Scientist: The target is the bacterial hydrogenase maturation factor HypA: MHELSIVEGIVTAVTESLASRPVSRVYSVRLQVGAMSGVVEEALQFSYGIATQGTILEGSILDVDHIPVEIHCDICDRDFELPGVQSFRCPACDTPSLQIRRGRELEIQSLEVEEDSDHQNHRTASGRAEKE

The starting nanobody, numbered sequentially along the chain, is: QVQLVESGGGLVQAGGSLTLSCVASGRTFSDYDMGWFRQAPGKEREFVAAILSTGGITNYADSVKGRFTISRDDAKNTVYLQMNSLKPEETAVYYCAAVNDGRNLNSEEYYDYWGQGTQVTVSS

This is the structural model for those sequences.
């Protein structure tokens, strides 16, 4: 399944990214998903729940940011957002274009994590209440 | 890295048909956008057709639209150019090109990998 392979890649990338850090928990993963990816969010979310079990991402939220296609039209000399992925034509002049500015993203934008505290005498003495 | 090898060129009469093939080395062929370019004697290399890695989305130069068809077979690591109703001015060396996540598939400078080309000669 395409979406399951994507999630497995996310788990791998996050695990490697955090391997040397004192992260105890991941709260969320923000993923940019371009419209050209063919990804259905419902299938991606289902696969996320399955593939993250037993990993540092278990119980975390997958927050998907959908990125529409944008192309550049040389005739109009500007960028245009397209309504879908069925046609790559300038909406103003109907000239075909494969000058793709946005819509091919499939990347982790950010992580929300909890780090293990090692600032016992310097930071925890600041008087702030710690949250869960 | 990707190596590209074109084939299927040759001599054909005007109005005839020819199919070009481009076989790519590598297990990641399905990740690449593919294009065909051509260079006639004494001219700059020009765009002919492109096909995206996903969705089968294609684009063609105006001069070949309706006569040429680009297609791909990811199981065979091959991209094809079916050329119908060939004209003598289409005599050229035809090049296959590839790029991962291409940003402008109509322009040769946005392709990273190139074949050595195959000669197509259209006799009048």
């Amino acid at each position: 399944m395409h979406e399951l392979s994507i999630v497995e890649g996310i788990v791998t990338a996050v695990t490697e990214s955090l391997a040397s850090r004192p992260v105890s928990r991941v709260y969320s993963v923000r993923l940019q998903v371009g419209a050209m990816s063919g990804v259905v969010e419902e299938a991606l979310q289902f696969s996320y729940g399955i593939a993250t079990q037993g990993t540092i991402l278990e119980g975390s939220i997958l927050d998907v940011d959908h990125i529409p296609v944008e192309i550049h039209c040389d005739i109009c000399d500007r960028d245009f957002e397209l309504p879908g992925v069925q046609s790559f034509r300038c909406p103003a002049c109907d000239t075909p274009s494969l000058q793709i500015r946005r819509g091919r993203e499939l990347e982790i934008q950010s992580l929300e994590v909890e780090e293990d505290s090692d600032h016992q005498n310097h930071r925890t003495a600041s008087g702030r209440a710690e949250k869960e | 890295q990707v190596q590209l090898v074109e084939s299927g060129g040759g001599l054909v009469q005007a109005g005839g048909s020819l199919t070009l093939s481009c076989v790519a080395s590598g297990r990641t062929f399905s990740d690449y956008d593919m294009g065909w370019f051509r260079q006639a004697p004494g001219k700059e290399r020009e765009f002919v057709a492109a096909i995206l890695s996903t969705g089968g989305i294609t684009n063609y130069a105006d001069s070949v639209k309706g006569r040429f068809t680009i297609s791909r077979d990811d199981a065979k690591n091959t991209v094809y150019l079916q050329m119908n109703s060939l004209k003598p001015e289409e005599t050229a060396v035809y090049y296959c090109a590839a790029v991962n996540d291409g940003r402008n598939l109509n322009s040769e400078e946005y392709y990273d990998y190139w074949g050595q080309g195959t000669q197509v000669t259209v006799s009048s």

Colleague: All the structures and binding effects we discuss are computed, not measured.

Scientist: The binder's N106, in CDR3, has no steady contact with HypA. What does N106R do?

Colleague: The variant is predicted to bind better and becomes the baseline. The arginine lies against target P96 and L98, probably because its longer side chain reaches a loop that asparagine cannot.

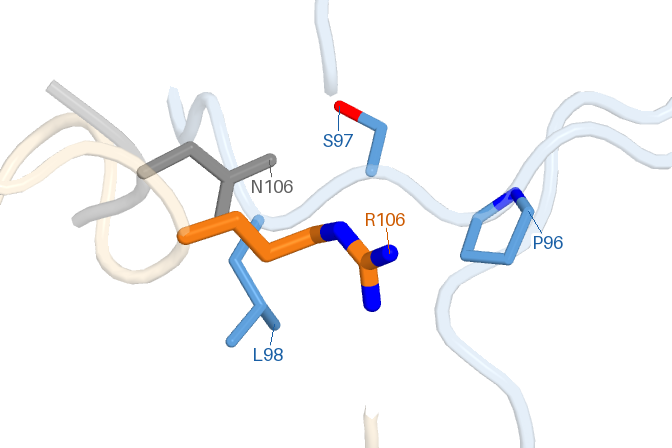
N106R beside target P96, S97 and L98, with the old side chain in gray, the new one in orange and target residues in blue. Dashes in these pictures mark polar contacts in a single prediction; the description keeps to bonds found in a majority of the models.

Scientist: Next is D101P+R103L+R106N, all in CDR3. What do the old residues touch?

Colleague: D101 forms a salt bridge with target R104, R103 makes a backbone-to-backbone hydrogen bond with target I100, and R106 has the contacts just described. This variant is predicted to bind much worse, with no reliable placement on HypA. It undoes the earlier gain and removes a charge pair, and proline may distort the loop, but these effects can't be separated.

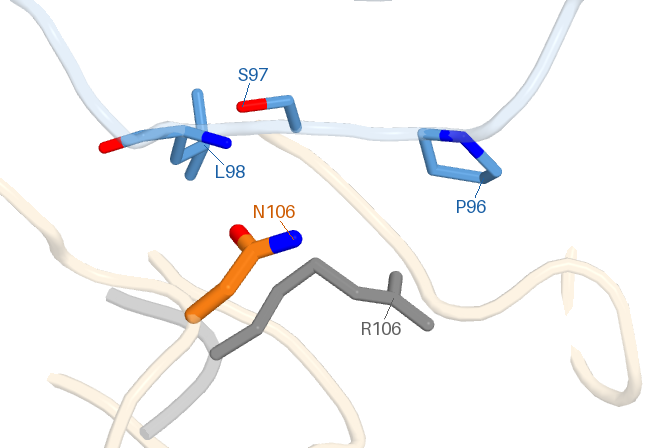
R106N near target P96, S97 and L98.

Scientist: What about A50F+R103T? A50, in CDR2, only grazes target L98, while R103 has that backbone bond.

Colleague: It is predicted to bind far worse, and its position on the target is uncertain. A phenyl ring may not fit where alanine sits, though either mutation could be responsible.

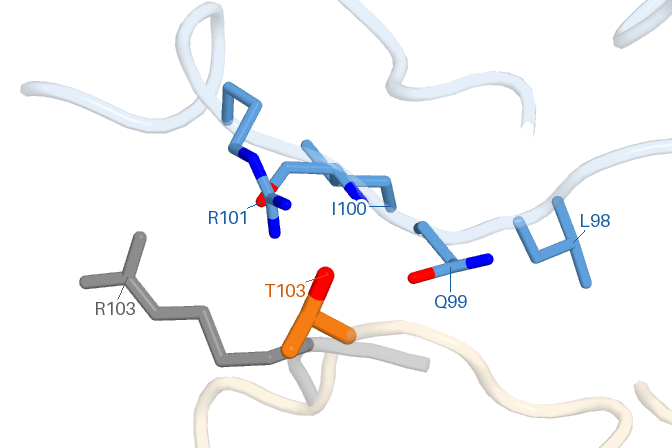
R103T, overlaid on the baseline pose, with target L98, Q99, I100 and R101.

Scientist: And A50H+N104I? That changes the same alanine, along with the CDR3 asparagine resting against target Q99.

Colleague: Predicted binding is again much worse, without a dependable pose. Histidine adds bulk at 50, while isoleucine takes away a polar amide beside a polar target residue. Both are plausible costs.

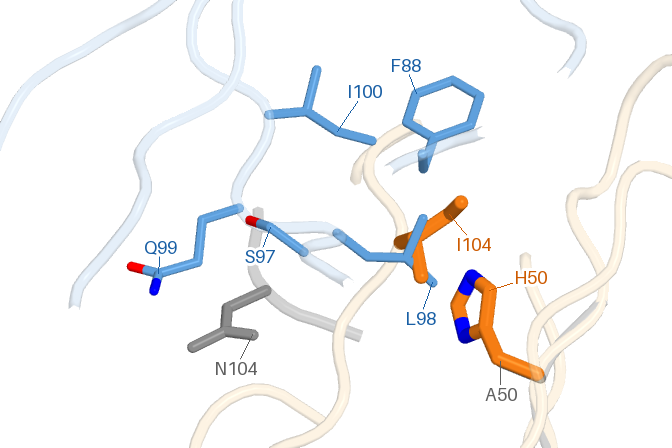
N104I and A50H, overlaid on the baseline pose, near target F88, L98 and Q99.

Scientist: How does R103S fare alone, given the arginine's backbone bond to target I100?

Colleague: This one is predicted to bind better, so the baseline now carries N106R+R103S. Serine keeps the bond, which needs only main-chain atoms. The contacts don't explain the gain, but shedding a long, positive side chain near target R101 may help.

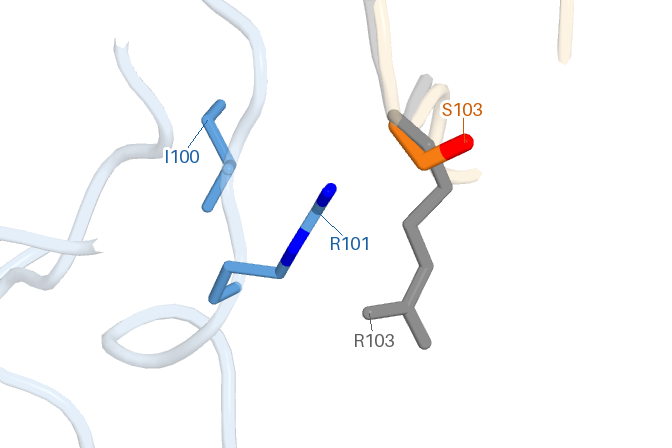
R103S beside target I100 and R101.

Scientist: Take D33T+I57F. In CDR1, D33 forms a salt bridge with target R104, and in CDR2, I57 nestles against target M36, V85 and F88.

Colleague: The pair is predicted to bind much worse, and no clear complex emerges. Threonine cannot supply the negative charge, and phenylalanine, though hydrophobic, may be the wrong shape for that patch. Neither is isolated here.

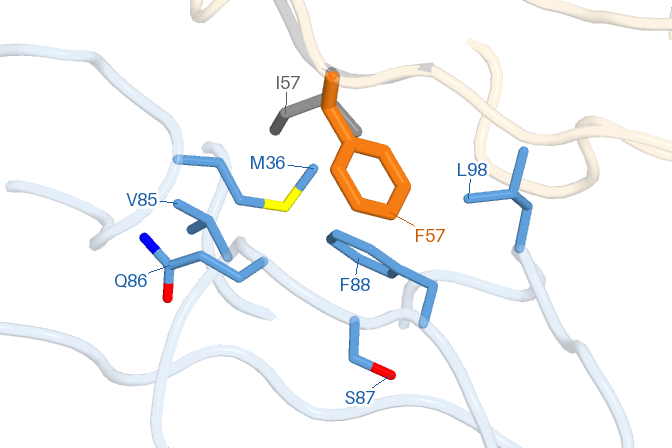
I57F, overlaid on the baseline pose, near target M36, V85, F88 and L98.

Scientist: What is being replaced in D31E+G102L+L105G?

Colleague: D31, in CDR1, just brushes target K131. In CDR3, the G102 backbone hydrogen-bonds to target R104, and L105 meets target L98 through both a backbone bond and side-chain packing. The variant is predicted to bind far worse and has no trustworthy pose. Leucine could crowd position 102, while glycine at 105 removes hydrophobic surface and may loosen the loop.

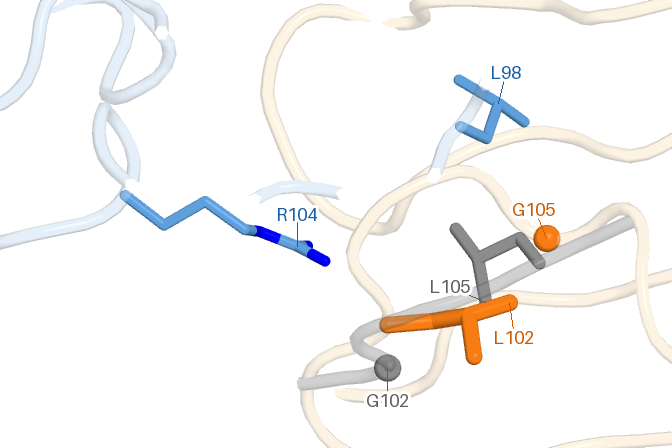
G102L and L105G, overlaid on the baseline pose, with target L98 and R104.

Scientist: Now S30L+D101Y. S30, in CDR1, makes no lasting contact, and D101 has its salt bridge to target R104.

Colleague: Together they are predicted to bind better, and both join the baseline. Y101 lies against target R104, while L30 still has no steady partner. An aromatic ring can pack well against arginine, so the tyrosine is the likelier contributor, although that is an inference from a double mutation.

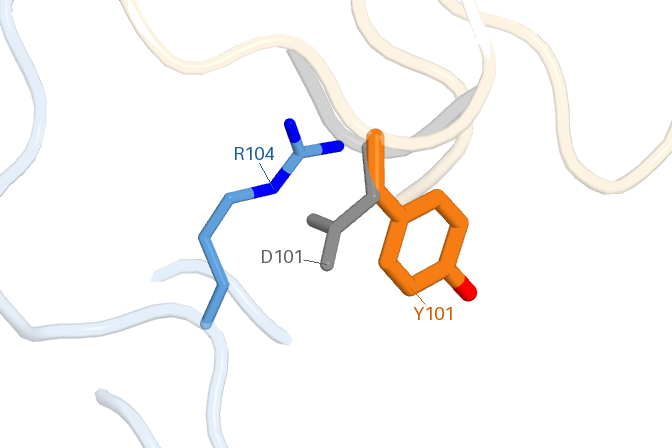
D101Y beside target R104.

Scientist: In this baseline, the binder's D31 has no consistent contact. What happens with D31N?

Colleague: It is predicted to bind about the same, so we keep D31. Asparagine finds no steady partner either, suggesting that the charge here matters little.

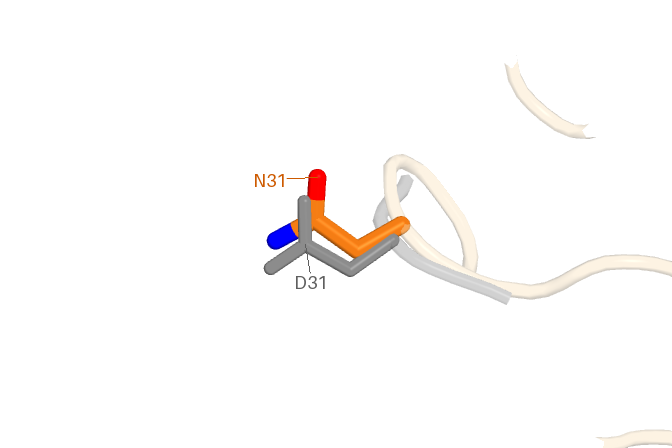
D31N, with no target residue close enough to be drawn.

Scientist: S53T+G55D changes CDR2. S53 hydrogen-bonds to target R104, and G55 lightly touches target M36, S37 and G38. What follows?

Colleague: The variant is predicted to bind much worse. T53 loses the hydrogen bond and only skims target R104, and D55 has just a faint contact with target M36. Threonine's extra methyl may turn the hydroxyl away, or aspartate may shift the loop.

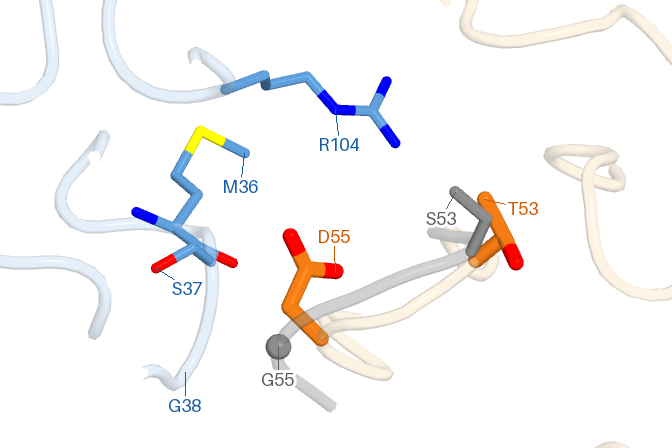
G55D and S53T with target M36, S37, G38 and R104.

Scientist: What about T54D+S103W+R106W?

Colleague: T54, in CDR2, hydrogen-bonds to the backbone of target M36. S103 holds the backbone bond to target I100, and R106 lies along target P96, S97 and L98. This combination is predicted to bind far worse, with its placement unresolved. Two tryptophans may overcrowd CDR3, and aspartate cannot donate a hydrogen bond as threonine can.

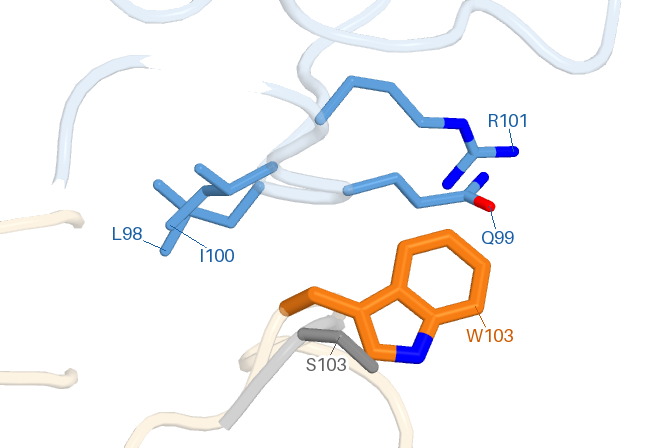
S103W, overlaid on the baseline pose, near target L98, Q99, I100 and R101.

Scientist: And Y101D+S103L, replacing the tyrosine against target R104 and the serine bonded to target I100?

Colleague: It too is predicted to bind much worse and lacks a convincing pose. Earlier baselines are placed on HypA with D101, so suspicion falls on leucine at 103, though losing the ring may add to the cost.

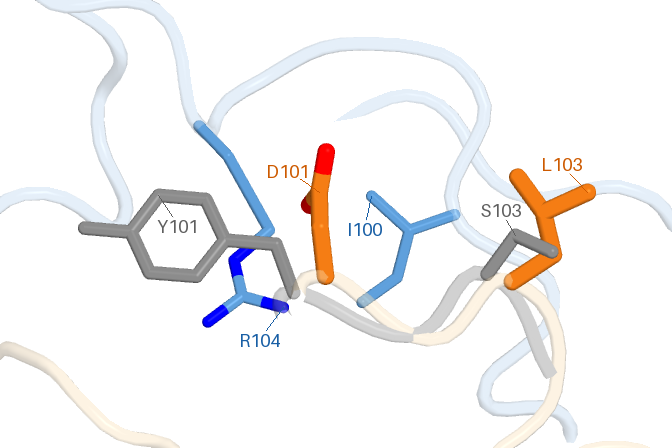
S103L and Y101D, overlaid on the baseline pose, with target I100 and R104.

Scientist: Consider T54E+G55A+S103T. Here T54 bonds to the backbone of target M36, G55 grazes target M36 through G38, and S103 bonds to target I100.

Colleague: The variant is predicted to bind better, and all three mutations enter the baseline. E54 rests against target M36 and forms a salt bridge with target R104. A55 has no steady contact, and T103 preserves the backbone bond. The new charge pair is a plausible reason, though it isn't isolated. Since threonine is tolerated at 103 here, A50F looks the likelier problem in A50F+R103T.

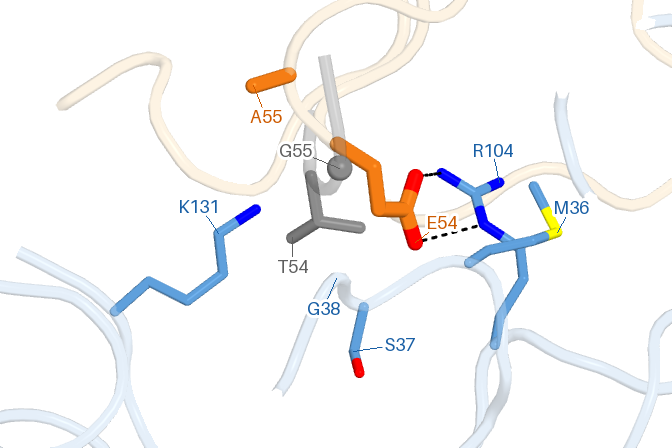
T54E and G55A near target M36, S37, G38 and R104.

Scientist: What does A50R do by itself? The alanine still makes only slight contact with target L98.

Colleague: It is predicted to bind far worse, and the complex becomes uncertain. This time the loss belongs to one mutation. Along with the phenylalanine and histidine variants, it suggests there is little room at 50, and a charge may also sit poorly beside leucine.

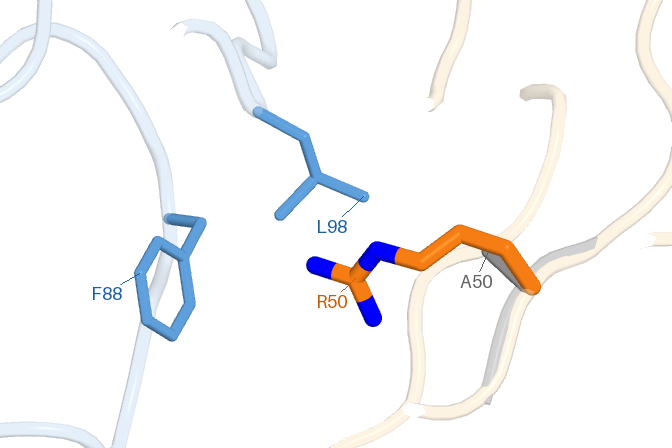
A50R, overlaid on the baseline pose, with target F88 and L98.

Scientist: How about E54W+T103V? E54 contacts target M36 and R104, and T103 has the backbone bond to target I100.

Colleague: Much worse binding is predicted, with no settled pose. Tryptophan gives up the salt bridge and adds bulk, while valine swaps threonine's hydroxyl for a methyl. Every variant with a hydrophobic residue at 103 has fared poorly, but always alongside other mutations.

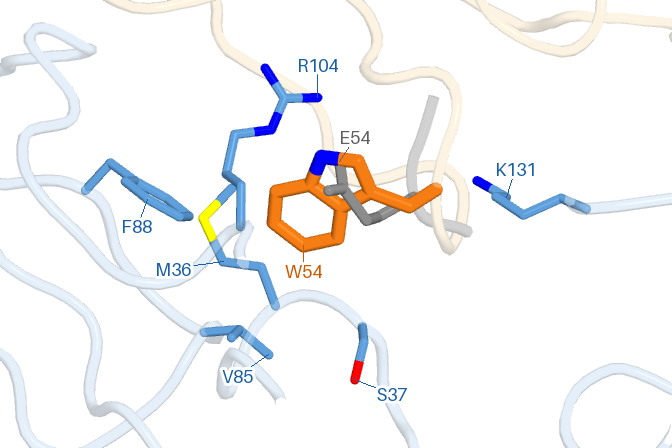
E54W, overlaid on the baseline pose, near target M36, S37, R104 and K131.

Scientist: Then Y101F+L105N. Y101 now lies against target R104 and R128, and L105 both packs and bonds with target L98.

Colleague: That variant is predicted to bind much worse and cannot be placed reliably. Phenylalanine keeps the ring, so putting polar asparagine against target L98 seems the larger disruption. The lost tyrosine hydroxyl could also matter.

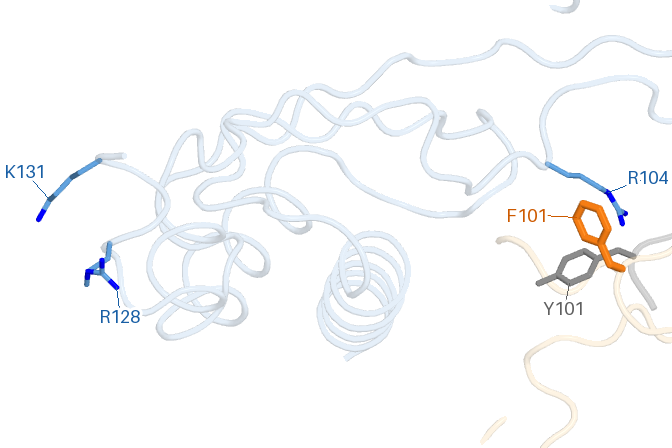
Y101F with target R104, R128 and K131.

Scientist: What about R106G, where the arginine runs along target P96, S97 and L98?

Colleague: It is predicted to bind far worse. Glycine retains only a glancing contact with target L98. The binder's framework F47 now meets that leucine, but evidently doesn't compensate. As with N106R, the result suggests that a long side chain at 106 helps by covering this target loop.

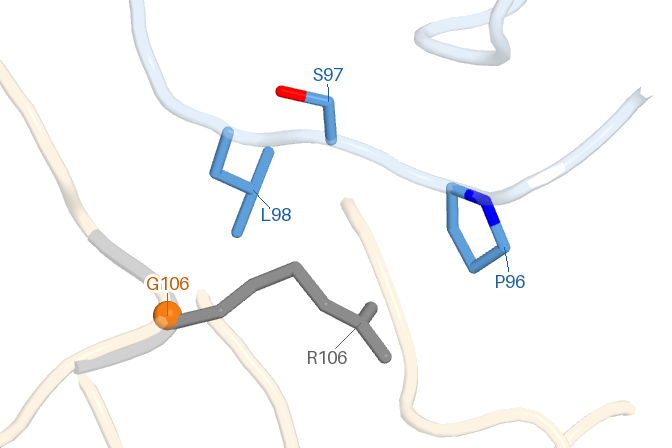
R106G beside target P96, S97 and L98.

Scientist: Which design comes out best overall?

Colleague: The one carrying S30L+T54E+G55A+D101Y+R103T+N106R. It is predicted to bind much better than the start, with a confidently modelled interface. Its sequence is: QVQLVESGGGLVQAGGSLTLSCVASGRTFLDYDMGWFRQAPGKEREFVAAILSEAGITNYADSVKGRFTISRDDAKNTVYLQMNSLKPEETAVYYCAAVNYGTNLRSEEYYDYWGQGTQVTVSS

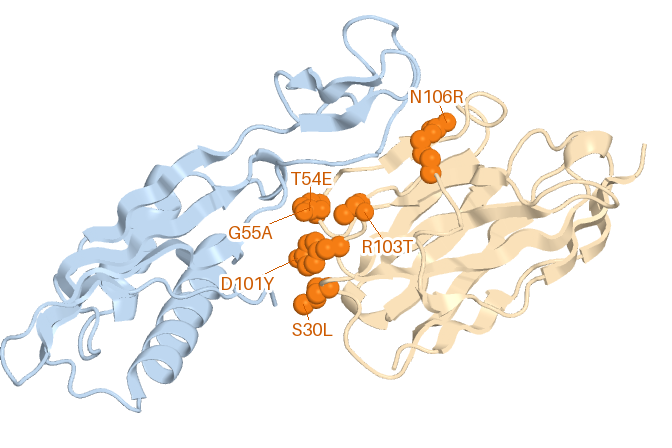
The final complex, with the target in pale blue, the binder in pale orange and the side chains that differ from the start as orange spheres.

Scientist: So what does HypA want from a binder?

Colleague: The predictions favor surrounding target R104 with complementary groups. The binder's D33 and E54 supply negative charges, S53 and the G102 backbone supply hydrogen bonds, and L52 and Y101 supply packing.

They also favor CDR3 following the target loop from P96 to I100. Binder T103 and L105 make backbone bonds there, N104 meets target Q99, and hydrophobic L105 and long R106 cover target L98, helped by N59. At 103, small, polar serine or threonine appears to suit best.

Around these, binder I57 provides an aliphatic side chain for target M36, V85 and F88. At the edges, binder D62 pairs with target R89, and L30 ends up against target E132.

The clearest things to avoid are arginine at binder position 50 and glycine at 106. With less certainty, because the mutations come in combinations, the predictions also disfavor rings at 50, hydrophobic residues at 103, replacing G102 or L105, and losing the contacts that D33, S53 and E54 make with target R104.